Substitutions in a minibinder designed against a PadR family regulator

A proline in a loop of the target, a PadR family transcriptional regulator, marked one side of the binding site, which extended across two helical tyrosines. The binder was a helical protein of 69 residues. All structures, and all gains or losses described here, were computed rather than measured.

Target sequence: MKGKDVILGLLLEMPRTGYEIHEMFQTVFSHFFSGGYGMIYPTLKKLESTGEVRKEVVIQEGKPNKNIYHITKKGRQAFKNYLQTEIGDDVFQSEFLVRLYFGSHVNDELLNIWLMEEKERIEEKIRKLKRVDRKWSCNMTQTQKISFDFGMSMYQAQLEVVKKYSVGNVSDE

Starting binder sequence: GGYSEAEMREHLRRVEESPEFQAWLARFKDRLEPDQLFDYLTEFLEERFGVVPNLSVVKEVTEEILRRL

Folding the sequences together gives this model.
């Protein structure tokens, strides 16, 4: 799966500005990607150069210009071809899990800091998905609901584990 | 990748300080939409400074500027 495939899919749904495309990556797709979104602008330029996307410059008297991106016939075919490919394996890397694997080399205070920071990171991810749910839940397709539920369930399961082993919540009696 | 967040914010600070941007902002501030400012900053970075934009940072700065208006 390449960044272009996601952008083409978003534009297949409707024309969007660069700001709106980035907003979708930060909200609806937040559980699909980890890390920065530096590829969006270069990808949009490449898609324009290959004729898969067309940029419309909206000119209005008395208002600044804005760019609206449109998928083309070529772009629609490319996205449909992508959907026919096999789903590849996820790439997973977790510094947090590496730190836990070697956690016996640090004191309990540092370990608790790691656990508490990870708890906060997971809670923020859950808050982001809850905002998506409030904004779009009535308009989600069945498959979009599956994607959302998958992401939420992953974060909730991770949060349960982190809470179980946090200092002050450990009750092995 | 590319520029660090701090480096990109420095480039955007230079955009904000430029007379060209300030004149543009003064002309449109009462009717400025996030998409319009976002596109302006993105294009200014690329076309005037030759800098590949980091859209995450551009979006943050866009929202910060709009809050000050």
């Amino acid at each position: 799966m390449k960044g272009k495939d996601v952008i083409l899919g978003l534009l297949l749904e409707m024309p969007r500005t660069g700001y709106e495309i980035h907003e979708m990556f930060q909200t609806v797709f937040s559980h699909f990607f980890s890390g920065g979104y530096g590829m969006i602008y270069p990808t949009l330029k490449k898609l324009e150069s290959t004729g898969e996307v067309r940029k419309e410059v909206v000119i209005q008297e008395g208002k600044p210009n804005k760019n609206i991106y449109h998928i083309t016939k070529k772009g629609r075919q490319a996205f449909k071809n992508y959907l026919q490919t096999e789903i590849g394996d996820d790439v997973f890397q977790s510094e947090f899990l590496v730190r836990l694997y070697f956690g016996s080399h640090v004191n309990d205070e540092l370990l608790n800091i790691w656990l508490m920071e990870e708890k906060e990171r997971i809670e923020e991810k859950i808050r982001k998905l809850k905002r998506v749910d409030r904004k779009w839940s009535c308009n989600m397709t069945q498959t979009q609901k599956i994607s959302f539920d998958f992401g939420m369930s992953m974060y909730q399961a991770q949060l349960e584990v982190v809470k179980k082993y946090s200092v002050g919540n450990v009750s092995d009696e | 990748g590319g520029y660090s967040e701090a480096e990109m914010r420095e480039h955007l600070r230079r955009v904000e300080e430029s007379p060209e941007f300030q004149a543009w902002l003064a002309r449109f501030k009462d009717r400025l939409e996030p998409d319009q400012l976002f596109d302006y900053l993105t294009e200014f970075l690329e076309e005037r400074f030759g800098v590949v934009p980091n859209l995450s940072v551009v979006k943050e700065v866009t929202e910060e500027i709009l809050r000050r208006l």

Initially, the binder's second helix met the loop bearing target Pro64, while its third and fourth helices covered target Tyr19 and Tyr41. Each candidate carried two binder substitutions and was compared with the parent sequence, the best design up to that point.

Candidate 1 combined Phe28→His and Asp35→Ser. Phe28 had rested against target Gly62, Lys63 and Pro64, while Asp35 had hydrogen-bonded to target Thr17 and touched Tyr19. The pair was expected to reduce affinity sharply. His28 reached only Pro64, and Ser35 touched Thr17 without bonding to it. Losing that bond may have outweighed any relief from removing a negative charge near target Glu20.

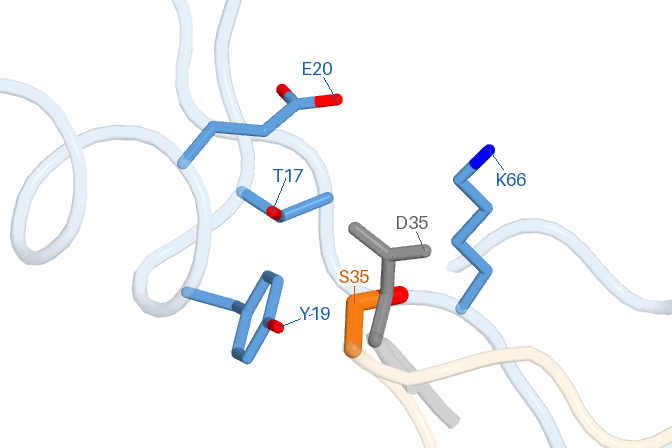
Asp35→Ser beside target Thr17, Tyr19 and Glu20, with the old side chain gray, the new one orange and target residues blue. Here and below, any dashes link polar atoms that lie close in one sampled model; the discussion ignores those that don't recur across predictions.

Candidate 2 carried Leu55→Tyr and Lys59→His in the fourth helix. Leu55 had contacted target Ile40 and Tyr41; Lys59 had lain along target Tyr19 and His22, with a salt bridge to Glu23 and a hydrogen bond to Gln26. A reduction in affinity was expected. The binder shifted, placing Tyr55 against target Tyr41 and Pro42, and His59 against target Tyr37. The rings probably fitted poorly in the original position.

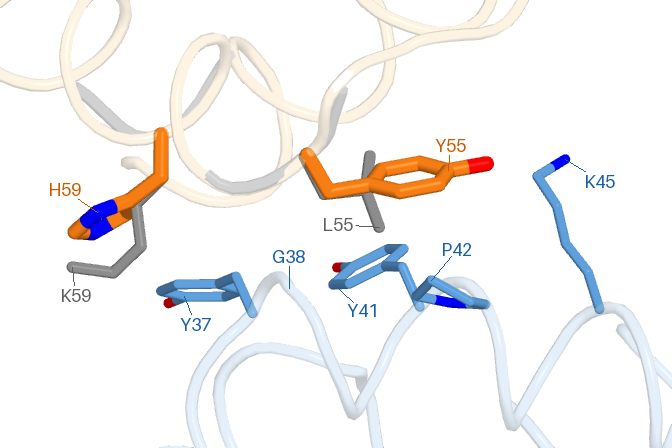
Leu55→Tyr and Lys59→His near target Tyr37, Tyr41 and Pro42, with the old binder superimposed on the new pose.

In candidate 3, Gln36→Glu altered a third-helix residue that had touched target Pro64 and hydrogen-bonded to its backbone, and Lys59→Ala removed the lysine paired with target Glu23. These were expected to enhance affinity, and the candidate became the parent sequence. Glu36 stayed against Pro64, hydrogen-bonded to target Gln60 and formed a salt bridge with target Lys63. Ala59 still touched Tyr19 and His22, and binder Ser56 moved its hydrogen bond from target His22 to Gln26. An acid plausibly suited the lysine-bearing loop, although neither substitution was tested alone.

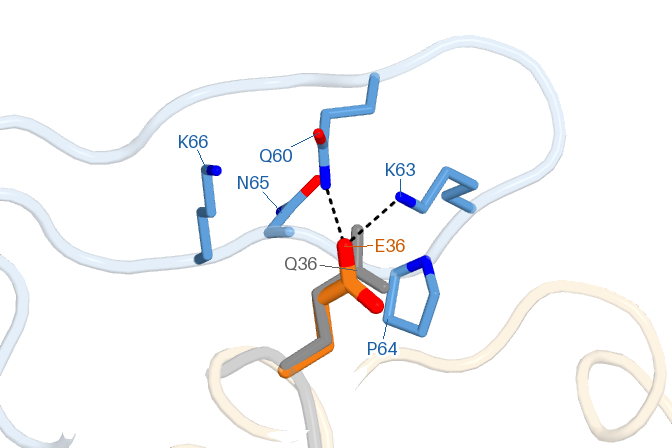
Gln36→Glu beside target Gln60, Lys63 and Pro64.

Candidate 4 paired Phe28→Tyr, against target Gly62 to Pro64, with Asp39→Ser, where the aspartate had hydrogen-bonded to the backbone of target Asn67. Affinity was expected to fall steeply. Tyr28 retained the phenylalanine's contacts, but Ser39 only grazed Asn67, and the bonds from binder Asp35 to Thr17 and Ser56 to Gln26 disappeared. Serine was probably too short to hold the third helix to the target strand.

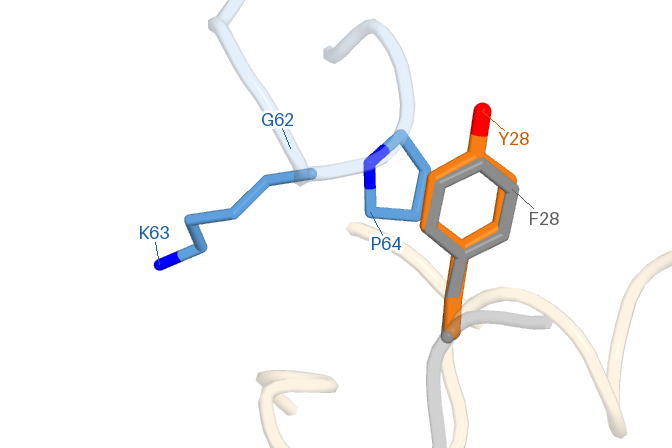
Phe28→Tyr beside target Gly62, Lys63 and Pro64.

Pro34→Glu and Glu36→Asp made up candidate 5. Pro34 had touched target Tyr19, and Glu36 had engaged target Gln60, Lys63 and Pro64. The expected result was a large reduction in affinity. Glu34 still met Tyr19 and Asp36 kept the salt bridge, but the Gln60 bond was lost, and binder Asp35 left Thr17 for target Lys66. Shorter reach at position 36, or loss of the rigid proline, could have been responsible.

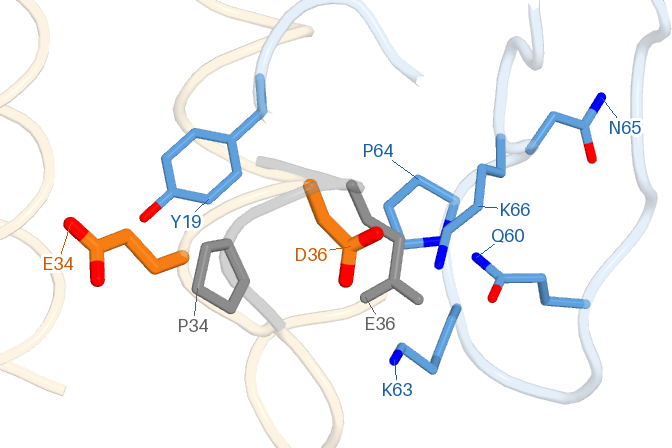
Glu36→Asp and Pro34→Glu with target Tyr19, Gln60, Lys63 and Pro64.

Candidate 6 introduced Trp24→Glu and Thr42→Lys, replacing residues that had leaned on target Pro64 and Tyr41, respectively. Together they were expected to reduce affinity greatly. No reliable binding arrangement emerged. Placing charged groups against these largely nonpolar rings was a likely cause.

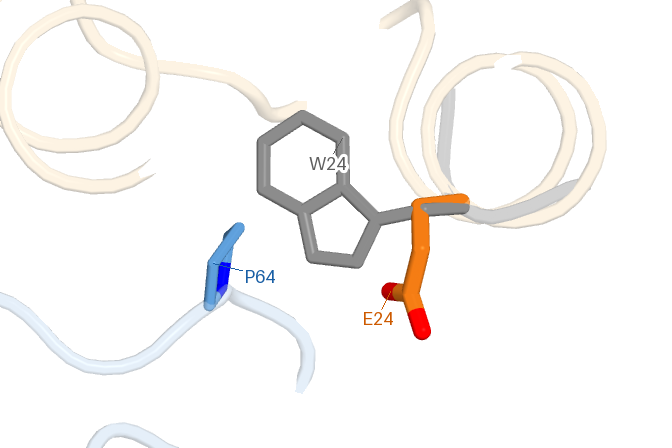
Trp24→Glu near target Pro64, with the variant superimposed on the parent's pose.

Candidate 7 shortened two acids through Glu36→Asp and Glu43→Asp. Glu36 had bonded to target Gln60 and Lys63, and Glu43 to target Asn67. Here the expected loss of affinity was large. Asp43 preserved its hydrogen bond, whereas Asp36 retained only the Pro64 contact. As in candidate 5, aspartate missed Gln60, suggesting that length mattered as well as charge.

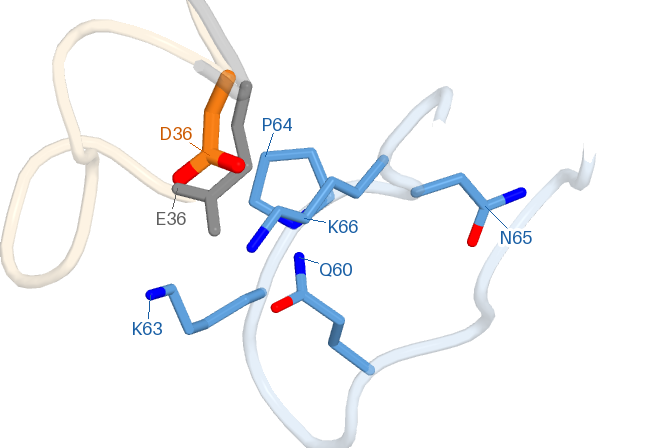
Glu36→Asp beside target Gln60, Lys63 and Pro64.

In candidate 8, Phe28→Ala removed the ring lying along target Gly62 to Pro64, and Arg31→His replaced a loop residue that had touched target Lys63. Affinity was expected to drop markedly. The binder could not be placed with confidence, perhaps because both substitutions withdrew surface from the same target loop.

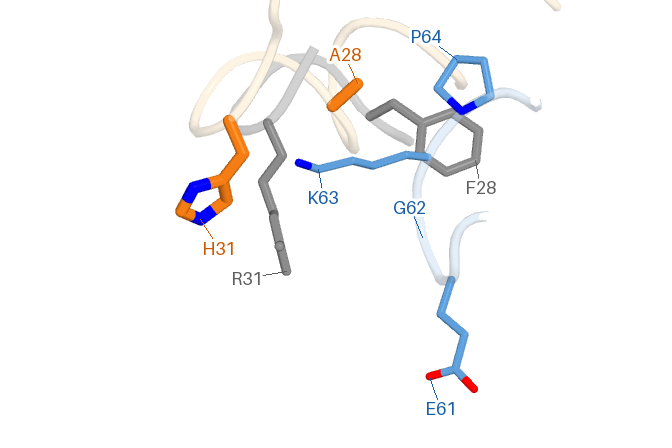
Phe28→Ala and Arg31→His near target Gly62, Lys63 and Pro64.

Candidate 9 contained Thr42→Ile, facing target Tyr41, and Ala59→Tyr, facing target Tyr19 and His22. This combination was expected to reduce affinity. Both new residues kept those partners, and Tyr59 also reached target Glu23, but binder Asp35 lost its bond to Thr17 and binder Val52 left target Pro42. The added bulk may have disturbed how the binder was seated.

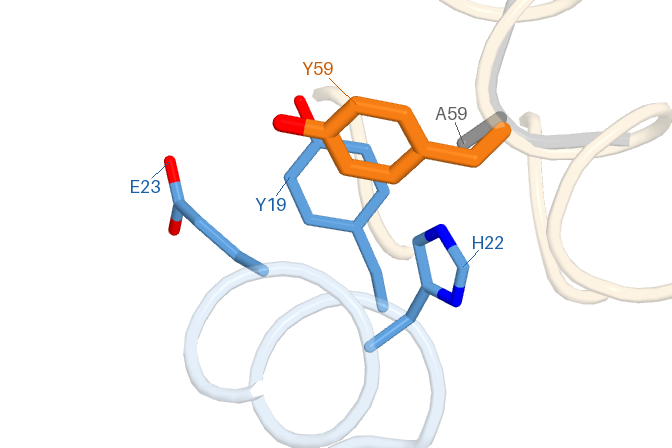
Ala59→Tyr beside target Tyr19, His22 and Glu23.

Candidate 10 altered neighbors in the third helix with Phe38→Ala and Asp39→Val. Phe38 had covered target Gly18 and Tyr19, and Asp39 had bonded to the target Asn67 backbone. A severe reduction in affinity was expected, and the position of the binder became uncertain. Alanine probably left a gap over the glycine, while valine's side chain could not form hydrogen bonds.

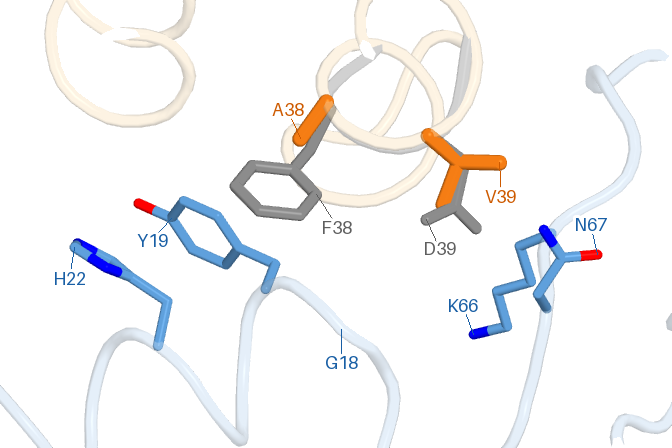
Phe38→Ala and Asp39→Val near target Gly18, Tyr19 and Asn67, with the variant superimposed on the parent's pose.

Candidate 11 joined Phe28→Leu, beside target Gly62 to Pro64, with Glu33→Val, where the parent's glutamate had formed a salt bridge with target Lys63. These were expected to reduce affinity substantially. No dependable complex was obtained, so contacts offered no explanation. Branched valine may have been awkward in this binder loop.

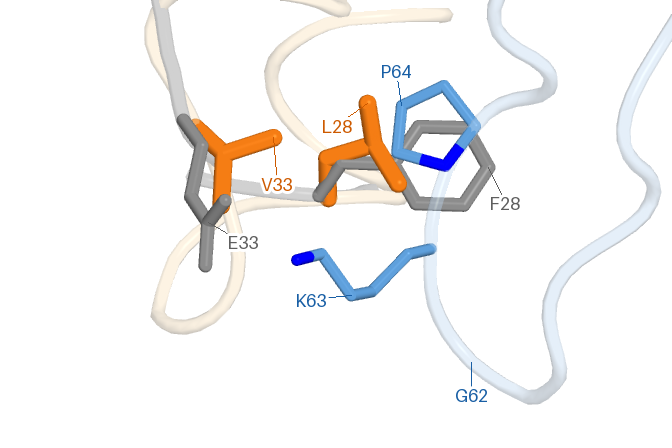
Glu33→Val and Phe28→Leu near target Gly62, Lys63 and Pro64, with the variant superimposed on the parent's pose.

In candidate 12, Glu36→Arg reversed the charge paired with target Lys63, and Pro53→Ser replaced a loop residue touching target Tyr41. Much lower affinity was expected. The modelled placement was unreliable, plausibly because arginine was repelled by the lysine and serine offered less surface to the tyrosine.

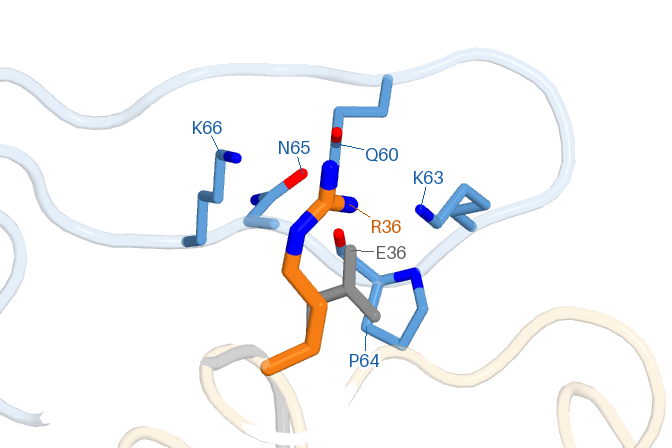
Glu36→Arg near target Gln60, Lys63 and Lys66, with the variant superimposed on the parent's pose.

Candidate 13 combined Asp39→His and Glu46→Met. Asp39 had bonded to the target Asn67 backbone, while Glu46 had hydrogen-bonded to target Tyr41 and paired with target Lys45. The substitutions were expected to reduce affinity heavily, and no trustworthy arrangement was found. Removing both acids probably stripped the third helix of polar anchors.

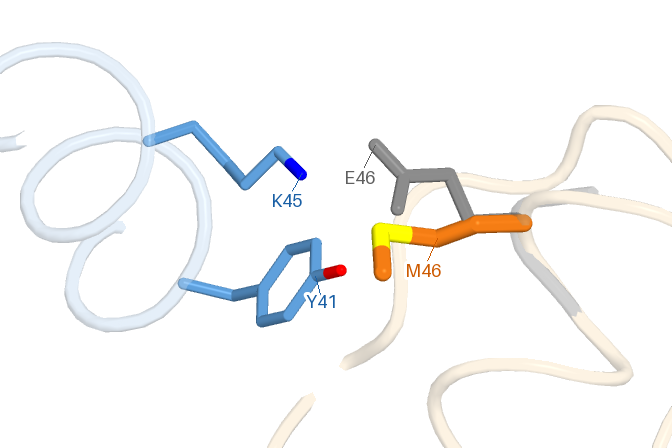
Glu46→Met near target Tyr41 and Lys45, with the variant superimposed on the parent's pose.

Candidate 14 carried Phe28→Asn and Glu33→Gly. Phe28 had spanned target Gly62 to Pro64, and Glu33 had paired with target Lys63. Affinity was expected to be enhanced, and this candidate became the parent sequence. Asn28 touched only Pro64, Gly33 made no lasting contact, and binder Asp35 gained a salt bridge with target Lys66. These contacts did not readily explain the gain, since that bridge also appeared in rejected candidates. Glycine may have let the binder loop relax, but its effect was not isolated.

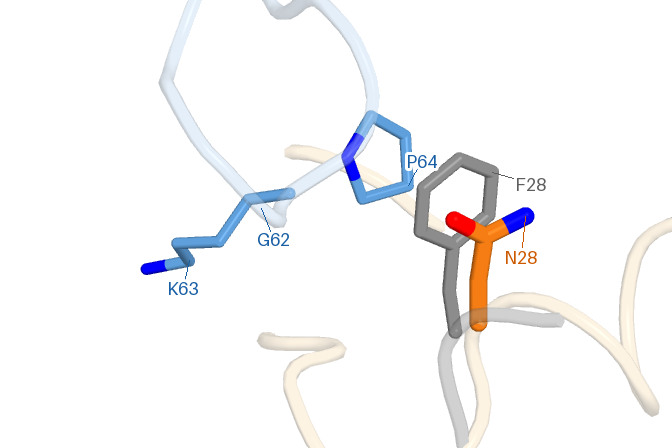
Phe28→Asn beside target Gly62, Lys63 and Pro64.

Candidate 15 paired Trp24→Ser with Glu63→Arg. Trp24 had contacted target Pro64, and binder Glu63 had hydrogen-bonded to target Tyr19 while lying near the like charge of target Glu23. A large fall in affinity was expected. Arg63 kept the hydrogen bond and gained a salt bridge to Glu23, but Ser24 had no stable target partner, and binder Asp35 lost its bridge to Lys66. Together with candidate 6, this suggested that the tryptophan was hard to replace.

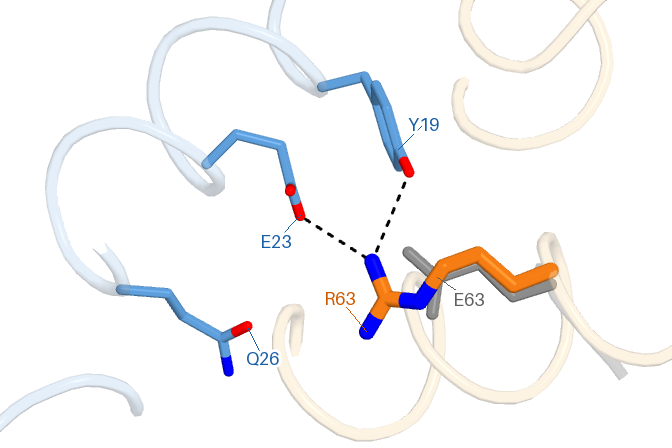
Glu63→Arg beside target Tyr19, Glu23 and Gln26.

Candidate 16 comprised Leu32→Arg and Phe38→Ile. Leu32 had touched target Pro64, and Phe38 had lain over target Gly18, Tyr19 and His22. The pair was expected to reduce affinity strongly and yielded no credible placement. Isoleucine may have been unable to mimic the flat ring, and arginine put a positive charge near the target's lysine-bearing loop.

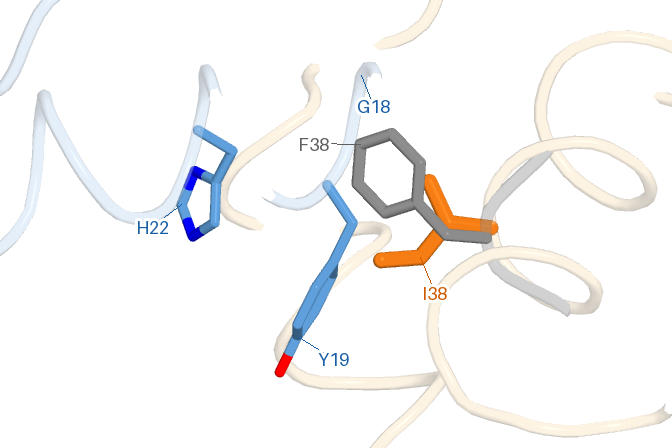
Phe38→Ile near target Gly18, Tyr19 and His22, with the variant superimposed on the parent's pose.

Candidate 14 was the best design overall, carrying Phe28→Asn, Glu33→Gly, Gln36→Glu and Lys59→Ala. Its interface was modelled with confidence, and it was expected to enhance affinity greatly over the starting binder.

Final binder sequence: GGYSEAEMREHLRRVEESPEFQAWLARNKDRLGPDELFDYLTEFLEERFGVVPNLSVVAEVTEEILRRL

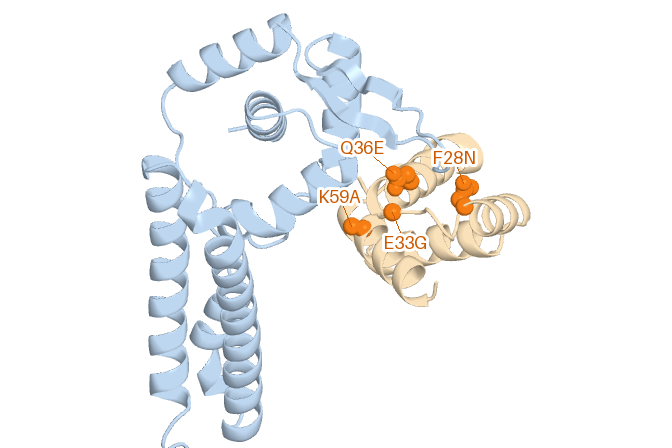
The final complex, with the target pale blue, the binder pale orange and side chains differing from the start as orange spheres.

Although paired substitutions left individual contributions uncertain, the predictions favored a binder anchored by the acids of its third helix: Asp35 toward target Thr17 and Lys66, Glu36 toward Gln60 and Lys63, Asp39 and Glu43 toward Asn67, and Glu46 toward Tyr41 and Lys45. They also favored nonpolar cover, with binder Trp24 and Leu32 on target Pro64, Phe38 over Gly18 and Tyr19, and Pro53 and Leu55 on Tyr41. Alanine sufficed at binder position 59, and Asn28 was favored in combination with Gly33. Predicted affinity fell in candidates that shortened or removed the third-helix acids, replaced Trp24 or Phe38, brought positive charge toward the target loop, or placed rings at binder positions 55 and 59.